# Substitutions in an antibody Fv against an antibiotic biosynthesis monooxygenase

The target was an antibiotic biosynthesis monooxygenase from Alphaproteobacteria.

Target sequence: MSGFVIIVDFRLKEGALAAFRPMIDANATASVRDEPGCRRFDVVEPEEEPGRILIYEIYDDAAAFEYHCRTPHFLNFDAQSAPLLNEKKIIRAALVCEGSS

Starting Fv, numbered sequentially along each chain: VH: EVQLQESGPSLVKPSQTLSLTCSVTGDSVSSGLSSWIRKFPGNKLEYMGYIKTSDRIYYHPSLKSRISITRDTSKNQYYLQLNSVTTEDTATYYCARRTGTYWGQGTSVTVSS VL: DIVLTQSPATLSVTPGDSVSLSCRASQSADHALHWYQQKSHESPRLLIKYADALQSGIPSRFSGSGSGTDFTLSINSVETEDFGMYFCQQLGSTPYTFGGGTKLEIK

The predicted pose of the binder on its target:
Amino acid sequence: MSGFVIIVDFRLKEGALAAFRPMIDANATASVRDEPGCRRFDVVEPEEEPGRILIYEIYDDAAAFEYHCRTPHFLNFDAQSAPLLNEKKIIRAALVCEGSS
Amino acid sequence: EVQLQESGPSLVKPSQTLSLTCSVTGDSVSSGLSSWIRKFPGNKLEYMGYIKTSDRIYYHPSLKSRISITRDTSKNQYYLQLNSVTTEDTATYYCARRTGTYWGQGTSVTVSS
Amino acid sequence: DIVLTQSPATLSVTPGDSVSLSCRASQSADHALHWYQQKSHESPRLLIKYADALQSGIPSRFSGSGSGTDFTLSINSVETEDFGMYFCQQLGSTPYTFGGGTKLEIK
Repeated sequence: MSGFVIIVDFRLKEGALAAFRPMIDANATASVRDEPGCRRFDVVEPEEEPGRILIYEIYDDAAAFEYHCRTPHFLNFDAQSAPLLNEKKIIRAALVCEGSS
Repeated sequence: EVQLQESGPSLVKPSQTLSLTCSVTGDSVSSGLSSWIRKFPGNKLEYMGYIKTSDRIYYHPSLKSRISITRDTSKNQYYLQLNSVTTEDTATYYCARRTGTYWGQGTSVTVSS
Repeated sequence: DIVLTQSPATLSVTPGDSVSLSCRASQSADHALHWYQQKSHESPRLLIKYADALQSGIPSRFSGSGSGTDFTLSINSVETEDFGMYFCQQLGSTPYTFGGGTKLEIK
């Protein structure tokens, strides 16, 4: 298997974006820096959709993602961000093609 | 399906540069950690460093002044260069990927006059 | 640096015995600890990743447990092909480090 993908769809409470962004940005940075099995962690703001944040994550495999969920940086993010959310949806997927040059 | 193969010299003279190649099939070196690990006589393992996606490179502090890890994504290879070797660099050298999921078979390198 | 201490250094057993191998970290490695088997003239073989996740293709008689500073590799009913060296590796912080190994040998 070439990789394990996580896509997260966050729907934030009204006015919560300014508080949420530093939290998710710190989690993204720490994930790529500190986790040997985290290949990519992108924070994405859809155009013209206030209060929505998408995350695109790539791990070596499901075990690497499960380890991510046990890290201090994830646990801190998860606890701090929970009051800011209306909804969190998670898609688990296989990386089947990675476009490269 | 994924295979890693080390290639390079088995004998290097002190003060010279050790250069090794890891050829990868079944997986892309552009994605995930690409590592070099060595095993000294006496079964001591040392993690030498890695090159990660997004141009992040890590070197063991004791090697930082003389080690280089690079990759060529068009050849699907990555490389170790270790300058100014001494007899203490005599070891079996392994390339490894995905945090030790895949290993090459190892190449024995002796540093001797 | 996180120092990993494996014990015992040598473990002599009869096939069919169940054994536990210890790896102790000088500082917390959280769950970022891998276990490898290495037989003579072979490359290391990953057995357990992230303390407790069994690697694909590894027999279920192998299991891992622990977190923080104390980690255990368990082999339930040792088979003749299990004899060899076992190493732990931490990936919780750089420099990534290995333990000194435990030799599992036939009694």

All structures and outcomes here were computed predictions, with no experimental check.

## CDR-H3 and the light-chain face

The first variant combined H:Arg98Ser and L:His31Asn (H: and L: mark the binder's heavy and light chains; target residues have no prefix). Bottom line: much poorer predicted binding. H:Arg98 in CDR-H3 had hydrogen-bonded to the backbone of Met1 and Ser2 and lain against Asp60, whereas serine only grazed Arg39 and Asp60. In CDR-L1, L:Asn31 kept the histidine's contact with Arg70 but lost Tyr67. Either smaller side chain could have been responsible, and the starting design remained the template.

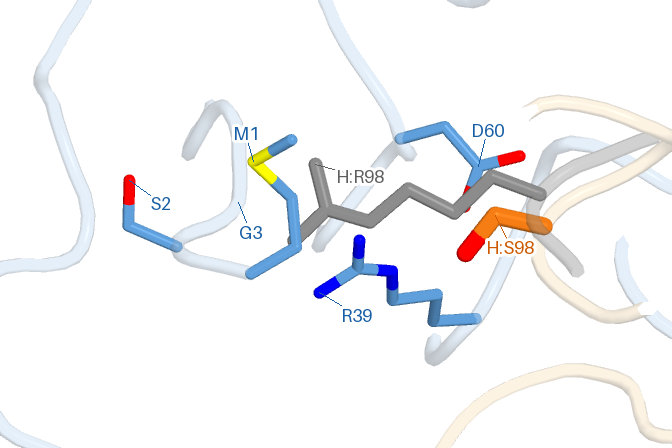
H:Arg98Ser near Met1, Ser2, Arg39 and Asp60, with the old side chain gray, the new one orange and target residues blue. Here and below, any dashes link polar atoms that lie close in one sampled model; the discussion ignores those that don't recur across predictions.

The outcome of H:Thr53Trp with L:Tyr50Leu was a large loss of predicted binding. H:Thr53 had made no lasting contact, but L:Tyr50 in CDR-L2 had covered the helical residues Ala63, Ala64 and Tyr67 while its backbone bonded to Arg70. The variant could not be placed reliably on the target, so losing that broad ring was only a plausible cause.

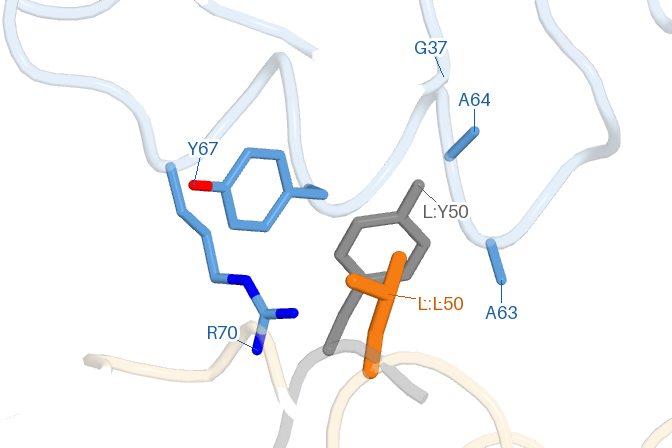
L:Tyr50Leu with Ala63, Ala64, Tyr67 and Arg70.

Under L:His31Ala and L:Leu91Val, predicted affinity went down. L:Ala31 held on to Tyr67 but no longer reached Arg70, while L:Val91 in CDR-L3 still met the loop residue Pro36. Elsewhere, H:Arg56 came off Val32 and L:Lys49 off Ala63. As with asparagine, light position 31 seemed to need more bulk to span both its partners.

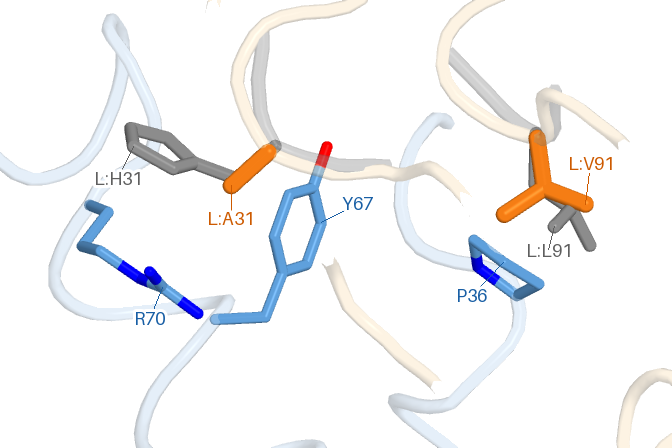
L:His31Ala and L:Leu91Val with Pro36, Tyr67 and Arg70.

In the next variant, L:Ala32Gly, L:Asp52Glu, L:Leu91Phe and L:Tyr96Lys rendered the modelled binder far less sticky. Glycine gave up most of the alanine's contact with Tyr67, and lysine lost the tyrosine's faint touch on Pro36. Glutamate failed to keep the salt bridge from L:Asp52 to Arg70, suggesting that length mattered as well as charge. L:Phe91 reached Tyr67 in addition to Pro36, which evidently did not compensate.

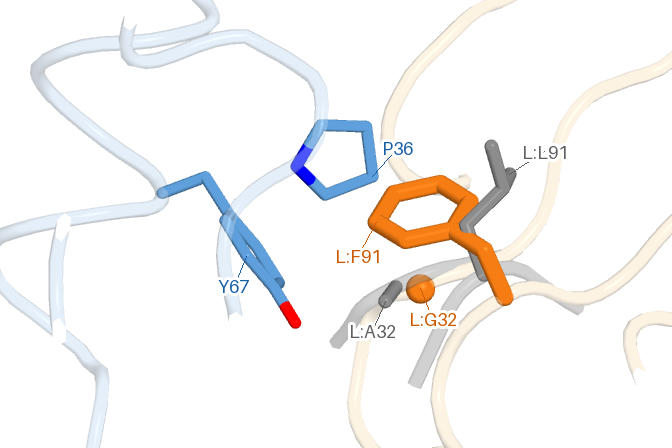
L:Leu91Phe and L:Ala32Gly with Pro36 and Tyr67.

## CDR-H2 and the region around Pro36

Bottom line on H:Ser31Arg, H:Lys52Met, L:Leu91Tyr and L:Tyr96Asn: much poorer computed binding. No dependable complex emerged, leaving only the old contacts to reason from. H:Lys52 had donated hydrogen bonds to the backbone of Val32, Glu35 and Cys38, which a methionine side chain cannot do. H:Ser31 had bonded to Arg39, where another arginine risked repulsion. Both light-chain substitutions also altered the surface facing Pro36.

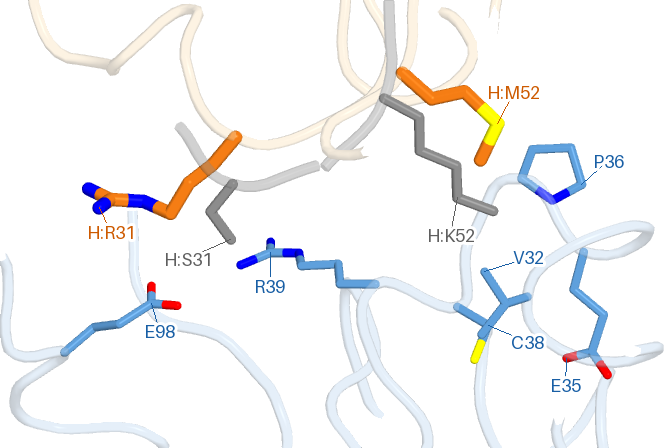
H:Lys52Met and H:Ser31Arg with Val32, Glu35, Pro36, Cys38 and Arg39.

The outcome of H:Arg56His with L:Tyr96His was a loss of predicted binding. H:His56 kept the arginine's contact with Val32 and added Arg33, and L:His96 skimmed Pro36 as the tyrosine had. L:Lys49 slipped off Ala63, but the contacts offered no clear explanation.

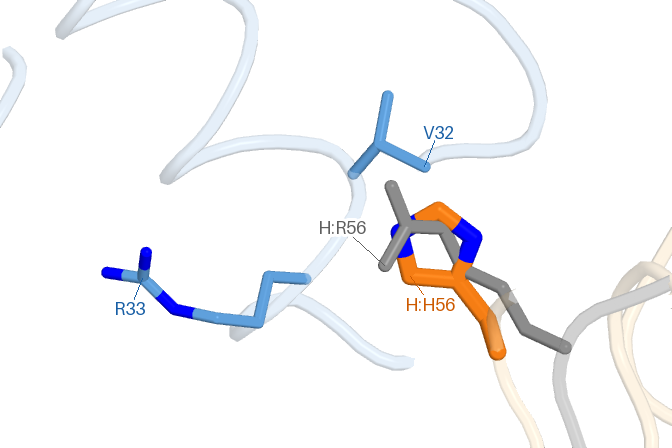
H:Arg56His with Val32 and Arg33.

## CDR-L1 and the heavy-chain rim

Under H:Thr99Ala and L:His31Tyr, predicted affinity went up, and this variant became the template. L:Tyr31 lay against Tyr67 and Arg70, as histidine had, and its larger ring may have covered those flat side-chain groups better. H:Ala99 loosened the threonine's contact with Pro36, and H:Ser31 lost its bond to Arg39. The tyrosine looked the likelier contributor, although neither substitution was tested alone.

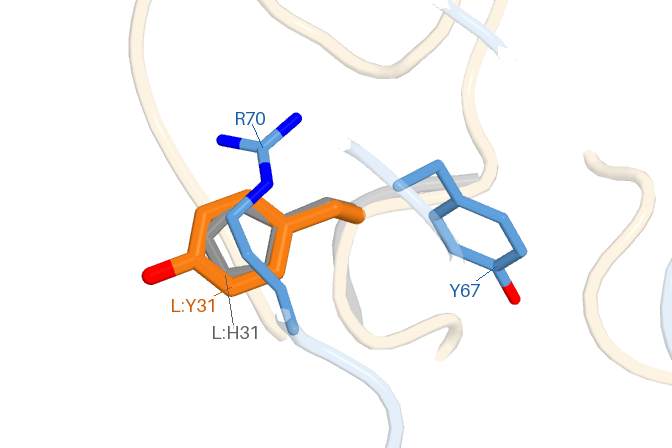
L:His31Tyr with Tyr67 and Arg70.

On this template, H:Gly32Ser and H:Arg56Ile left the modelled binder about as sticky as before. H:Ser32 brushed Asp60 as well as Arg39, and the backbone of neighbouring H:Ser31 gained a hydrogen bond to Arg39. H:Arg56 had by now only grazed Val32 and Arg33, and isoleucine grazed just Val32, so there was probably little to lose. Neither substitution was kept.

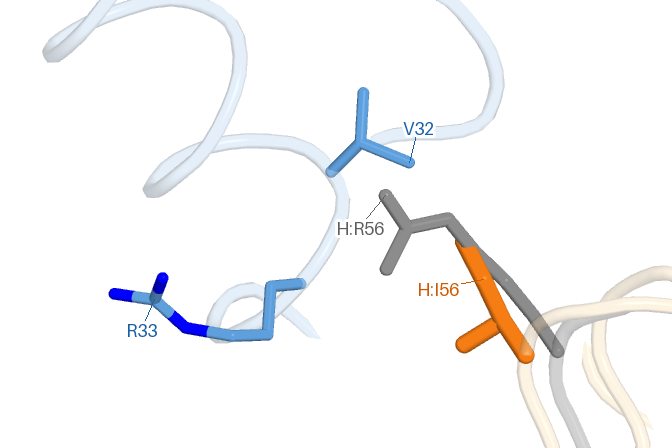
H:Arg56Ile with Val32 and Arg33.

Bottom line on H:Ser31Arg, H:Lys52Thr, L:Tyr31Phe and L:Tyr50Ile: far poorer predicted binding. The Fv found no convincing position on the target. Threonine was presumably too short to replace the backbone bonds made by H:Lys52, and isoleucine lacked the flat face that L:Tyr50 had laid on the helix. The blame could not be divided among the four substitutions.

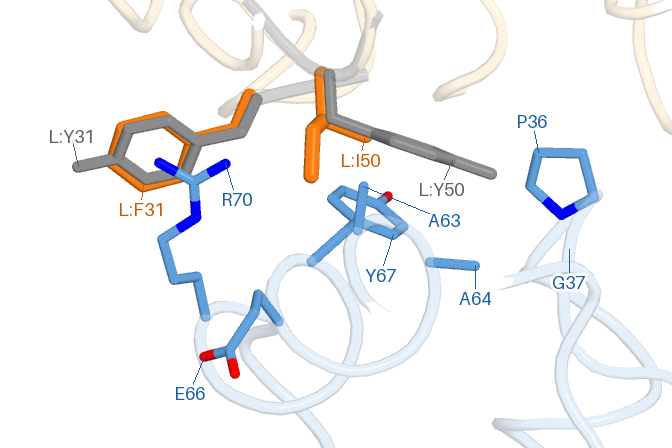
L:Tyr50Ile and L:Tyr31Phe laid onto the template's pose, with Ala63, Ala64, Tyr67 and Arg70.

The outcome of H:Arg56Ile with L:Ala32Gly was no real change in predicted binding, and the template stood. Isoleucine settled against Val32 more closely than arginine had, while glycine largely let go of Tyr67. The effects may have been small or may have cancelled. This hinted that L:Ala32Gly alone had not caused the earlier large loss.

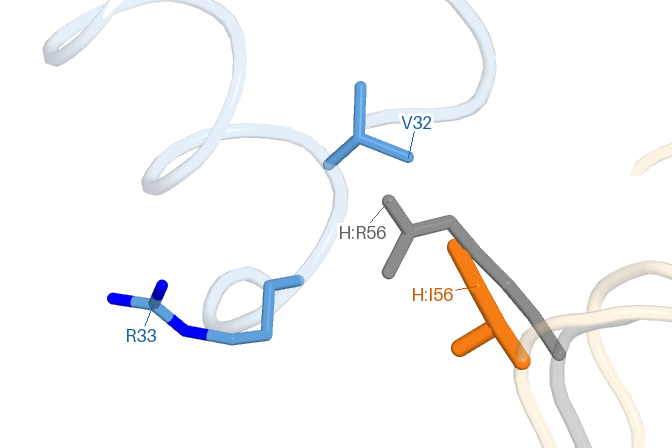
H:Arg56Ile beside Val32 and Arg33.

Under H:Leu33Ser, H:Tyr50Phe, L:Tyr50Arg and L:Leu91Val, computed affinity fell sharply. H:Leu33 and L:Leu91 had both pressed on the nonpolar ring of Pro36, and both were shortened, whereas H:Tyr50 had only skimmed Arg33. L:Arg50 traded an aromatic ring for a positive charge near Arg70. Lost packing and repulsion were both plausible, but there was no trustworthy pose to check.

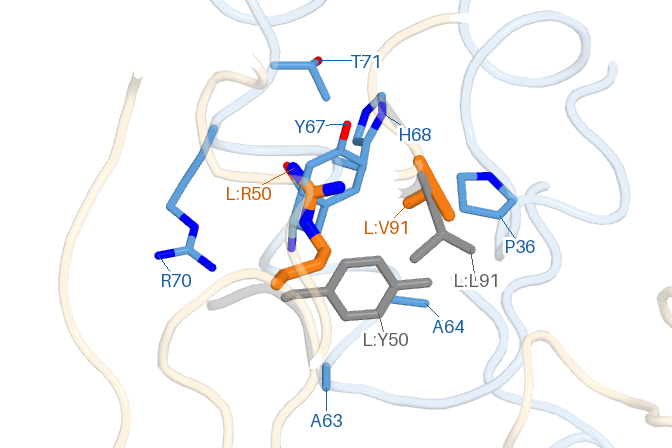
L:Tyr50Arg and L:Leu91Val laid onto the template's pose, with Pro36, Ala63, Ala64, Tyr67 and Arg70.

Together, H:Gly32Ser, H:Ser54Arg, L:Asp30Gly and L:Thr94Leu made the modelled binder stickier, and all four entered the template. H:Ser32 again brushed Arg39 and Asp60, with the H:Ser31 backbone bonding to Arg39, but that arrangement had brought no gain alongside H:Arg56Ile. Heavy position 54 and light position 94 had no stable target contact before or after. L:Gly30 lost the aspartate's contact with Pro72, and H:Lys52 lost its bond to Glu35. The contacts did not account for the improvement.

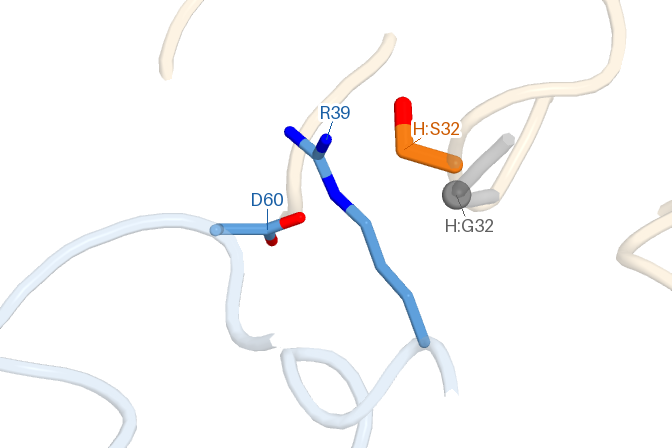
H:Gly32Ser with Arg39 and Asp60.

## The target's N-terminus and the stretch from Asp60 to Arg70

Bottom line on H:Arg98Gln with L:Leu91Ile: poorer predicted binding. Isoleucine preserved the Pro36 contact, and glutamine still rested on Asp60 but lost the hydrogen bond to the Met1 backbone. The reach of H:Arg98 therefore seemed worth having, even with the like charge of Arg39 nearby.

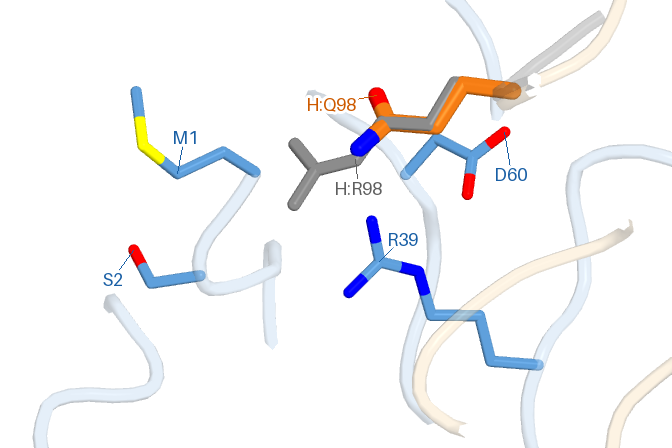
H:Arg98Gln with Met1, Ser2, Arg39 and Asp60.

The outcome of H:Tyr50Phe with L:Tyr31Phe was essentially unchanged computed binding, so neither was adopted. H:Phe50 dropped a marginal contact with Arg33, and H:Lys52 picked up bonds to the backbone of Glu35 and Cys38. L:Phe31 covered Tyr67 and Arg70 as tyrosine had, suggesting that the ring mattered there and the hydroxyl was dispensable.

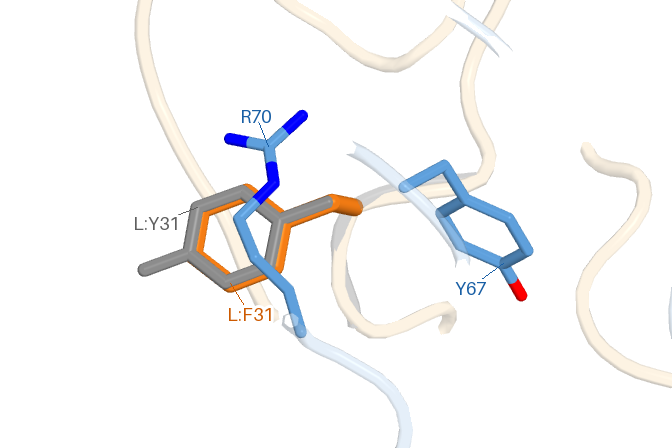
L:Tyr31Phe with Tyr67 and Arg70.

Under H:Thr53Phe and L:Tyr50Thr, predicted affinity dropped steeply. The binder shifted, and L:Thr50 sat against Tyr67 and Arg70 without covering Ala63 and Ala64. H:Phe53 leaned on Met1 and Arg39, where threonine had only grazed Arg39, and other new contacts included a salt bridge from H:Arg54 to Glu98. However, H:Arg98 lost both Met1 and Asp60, and the additions apparently could not replace what had gone.

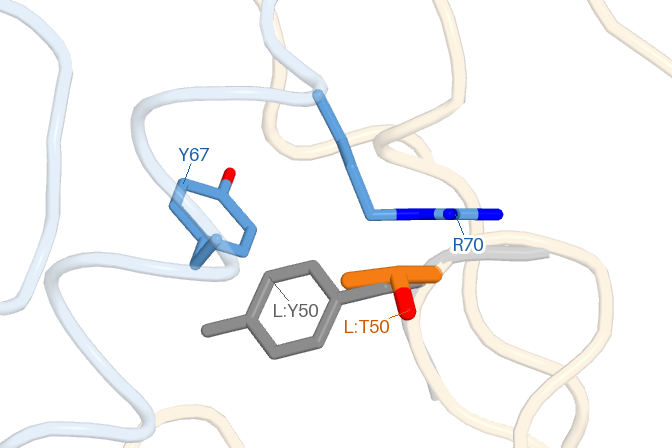
L:Tyr50Thr with Tyr67 and Arg70, the template laid onto the variant's pose.

H:Arg98Ser paired with L:Tyr50Ile rendered the binder much less sticky in the prediction. The pair removed both the long side chain that reached Met1 and Asp60 and the ring that covered the helix. No reliable binding mode was found, consistent with weakening two anchors at once.

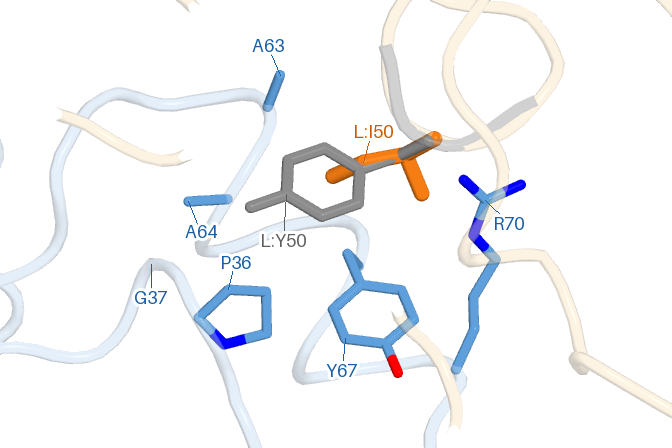
L:Tyr50Ile laid onto the template's pose, with Ala63, Ala64, Tyr67 and Arg70.

Bottom line on L:Lys49Leu with L:Leu91Met: much poorer predicted binding. Although a framework residue, L:Lys49 had formed a salt bridge with Asp61 and rested on Ala63, and leucine hardly reached either. L:Met91 maintained the Pro36 contact, so the missing charge pair was the likelier cause.

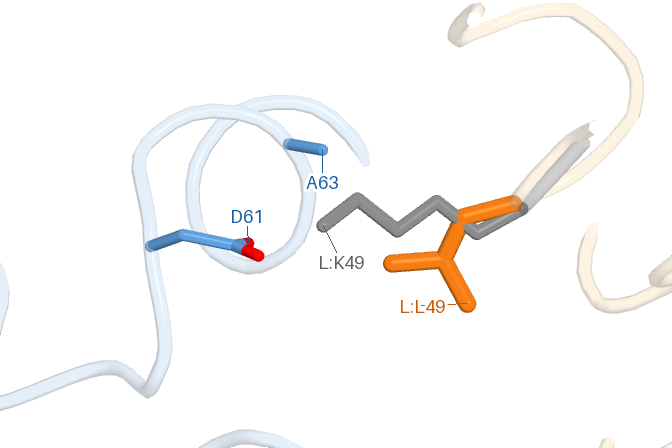
L:Lys49Leu with Asp61 and Ala63.

## The whole interface

The best design carried H:Gly32Ser, H:Ser54Arg, H:Thr99Ala, L:Asp30Gly, L:His31Tyr and L:Thr94Leu. It was predicted to bind far better than the starting Fv, with a confidently modelled interface.

Final Fv: VH: EVQLQESGPSLVKPSQTLSLTCSVTGDSVSSSLSSWIRKFPGNKLEYMGYIKTRDRIYYHPSLKSRISITRDTSKNQYYLQLNSVTTEDTATYYCARRAGTYWGQGTSVTVSS VL: DIVLTQSPATLSVTPGDSVSLSCRASQSAGYALHWYQQKSHESPRLLIKYADALQSGIPSRFSGSGSGTDFTLSINSVETEDFGMYFCQQLGSLPYTFGGGTKLEIK

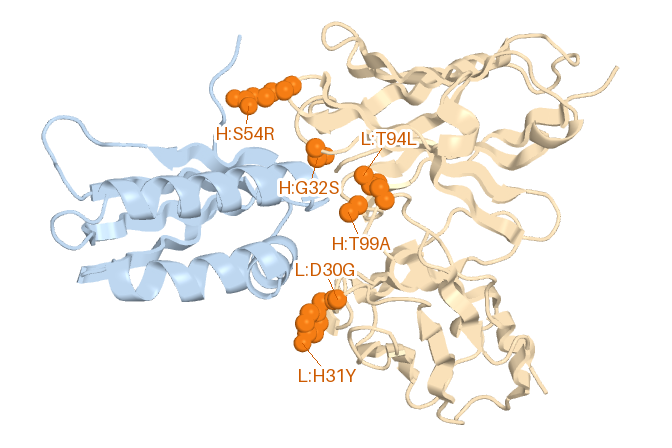
The final complex, with the target pale blue, the binder pale orange and side chains that differ from the start as orange spheres.

The predictions favored aromatic rings against the target's helix: tyrosine or phenylalanine at light position 31 for Tyr67 and Arg70, and L:Tyr50 across Ala63, Ala64 and Tyr67. Beside these they favored complementary charges, with L:Lys49 for Asp61 and the short L:Asp52 for Arg70. Pro36 was met by the nonpolar H:Leu33 and L:Leu91. Long hydrogen-bond donors reached the target's backbone, H:Lys52 at Val32 and Arg33 and H:Arg98 at Met1, while the H:Ser31 backbone engaged Arg39.

Isoleucine at heavy position 56 and phenylalanine at heavy position 50 appeared tolerated. Because substitutions always came in groups, the warnings were inferences, the strongest being that every variant replacing L:Tyr50 fared far worse. The predictions also argued against shortening H:Arg98, putting small residues at light position 31, replacing H:Lys52 or L:Leu91, and breaking either light-chain salt bridge.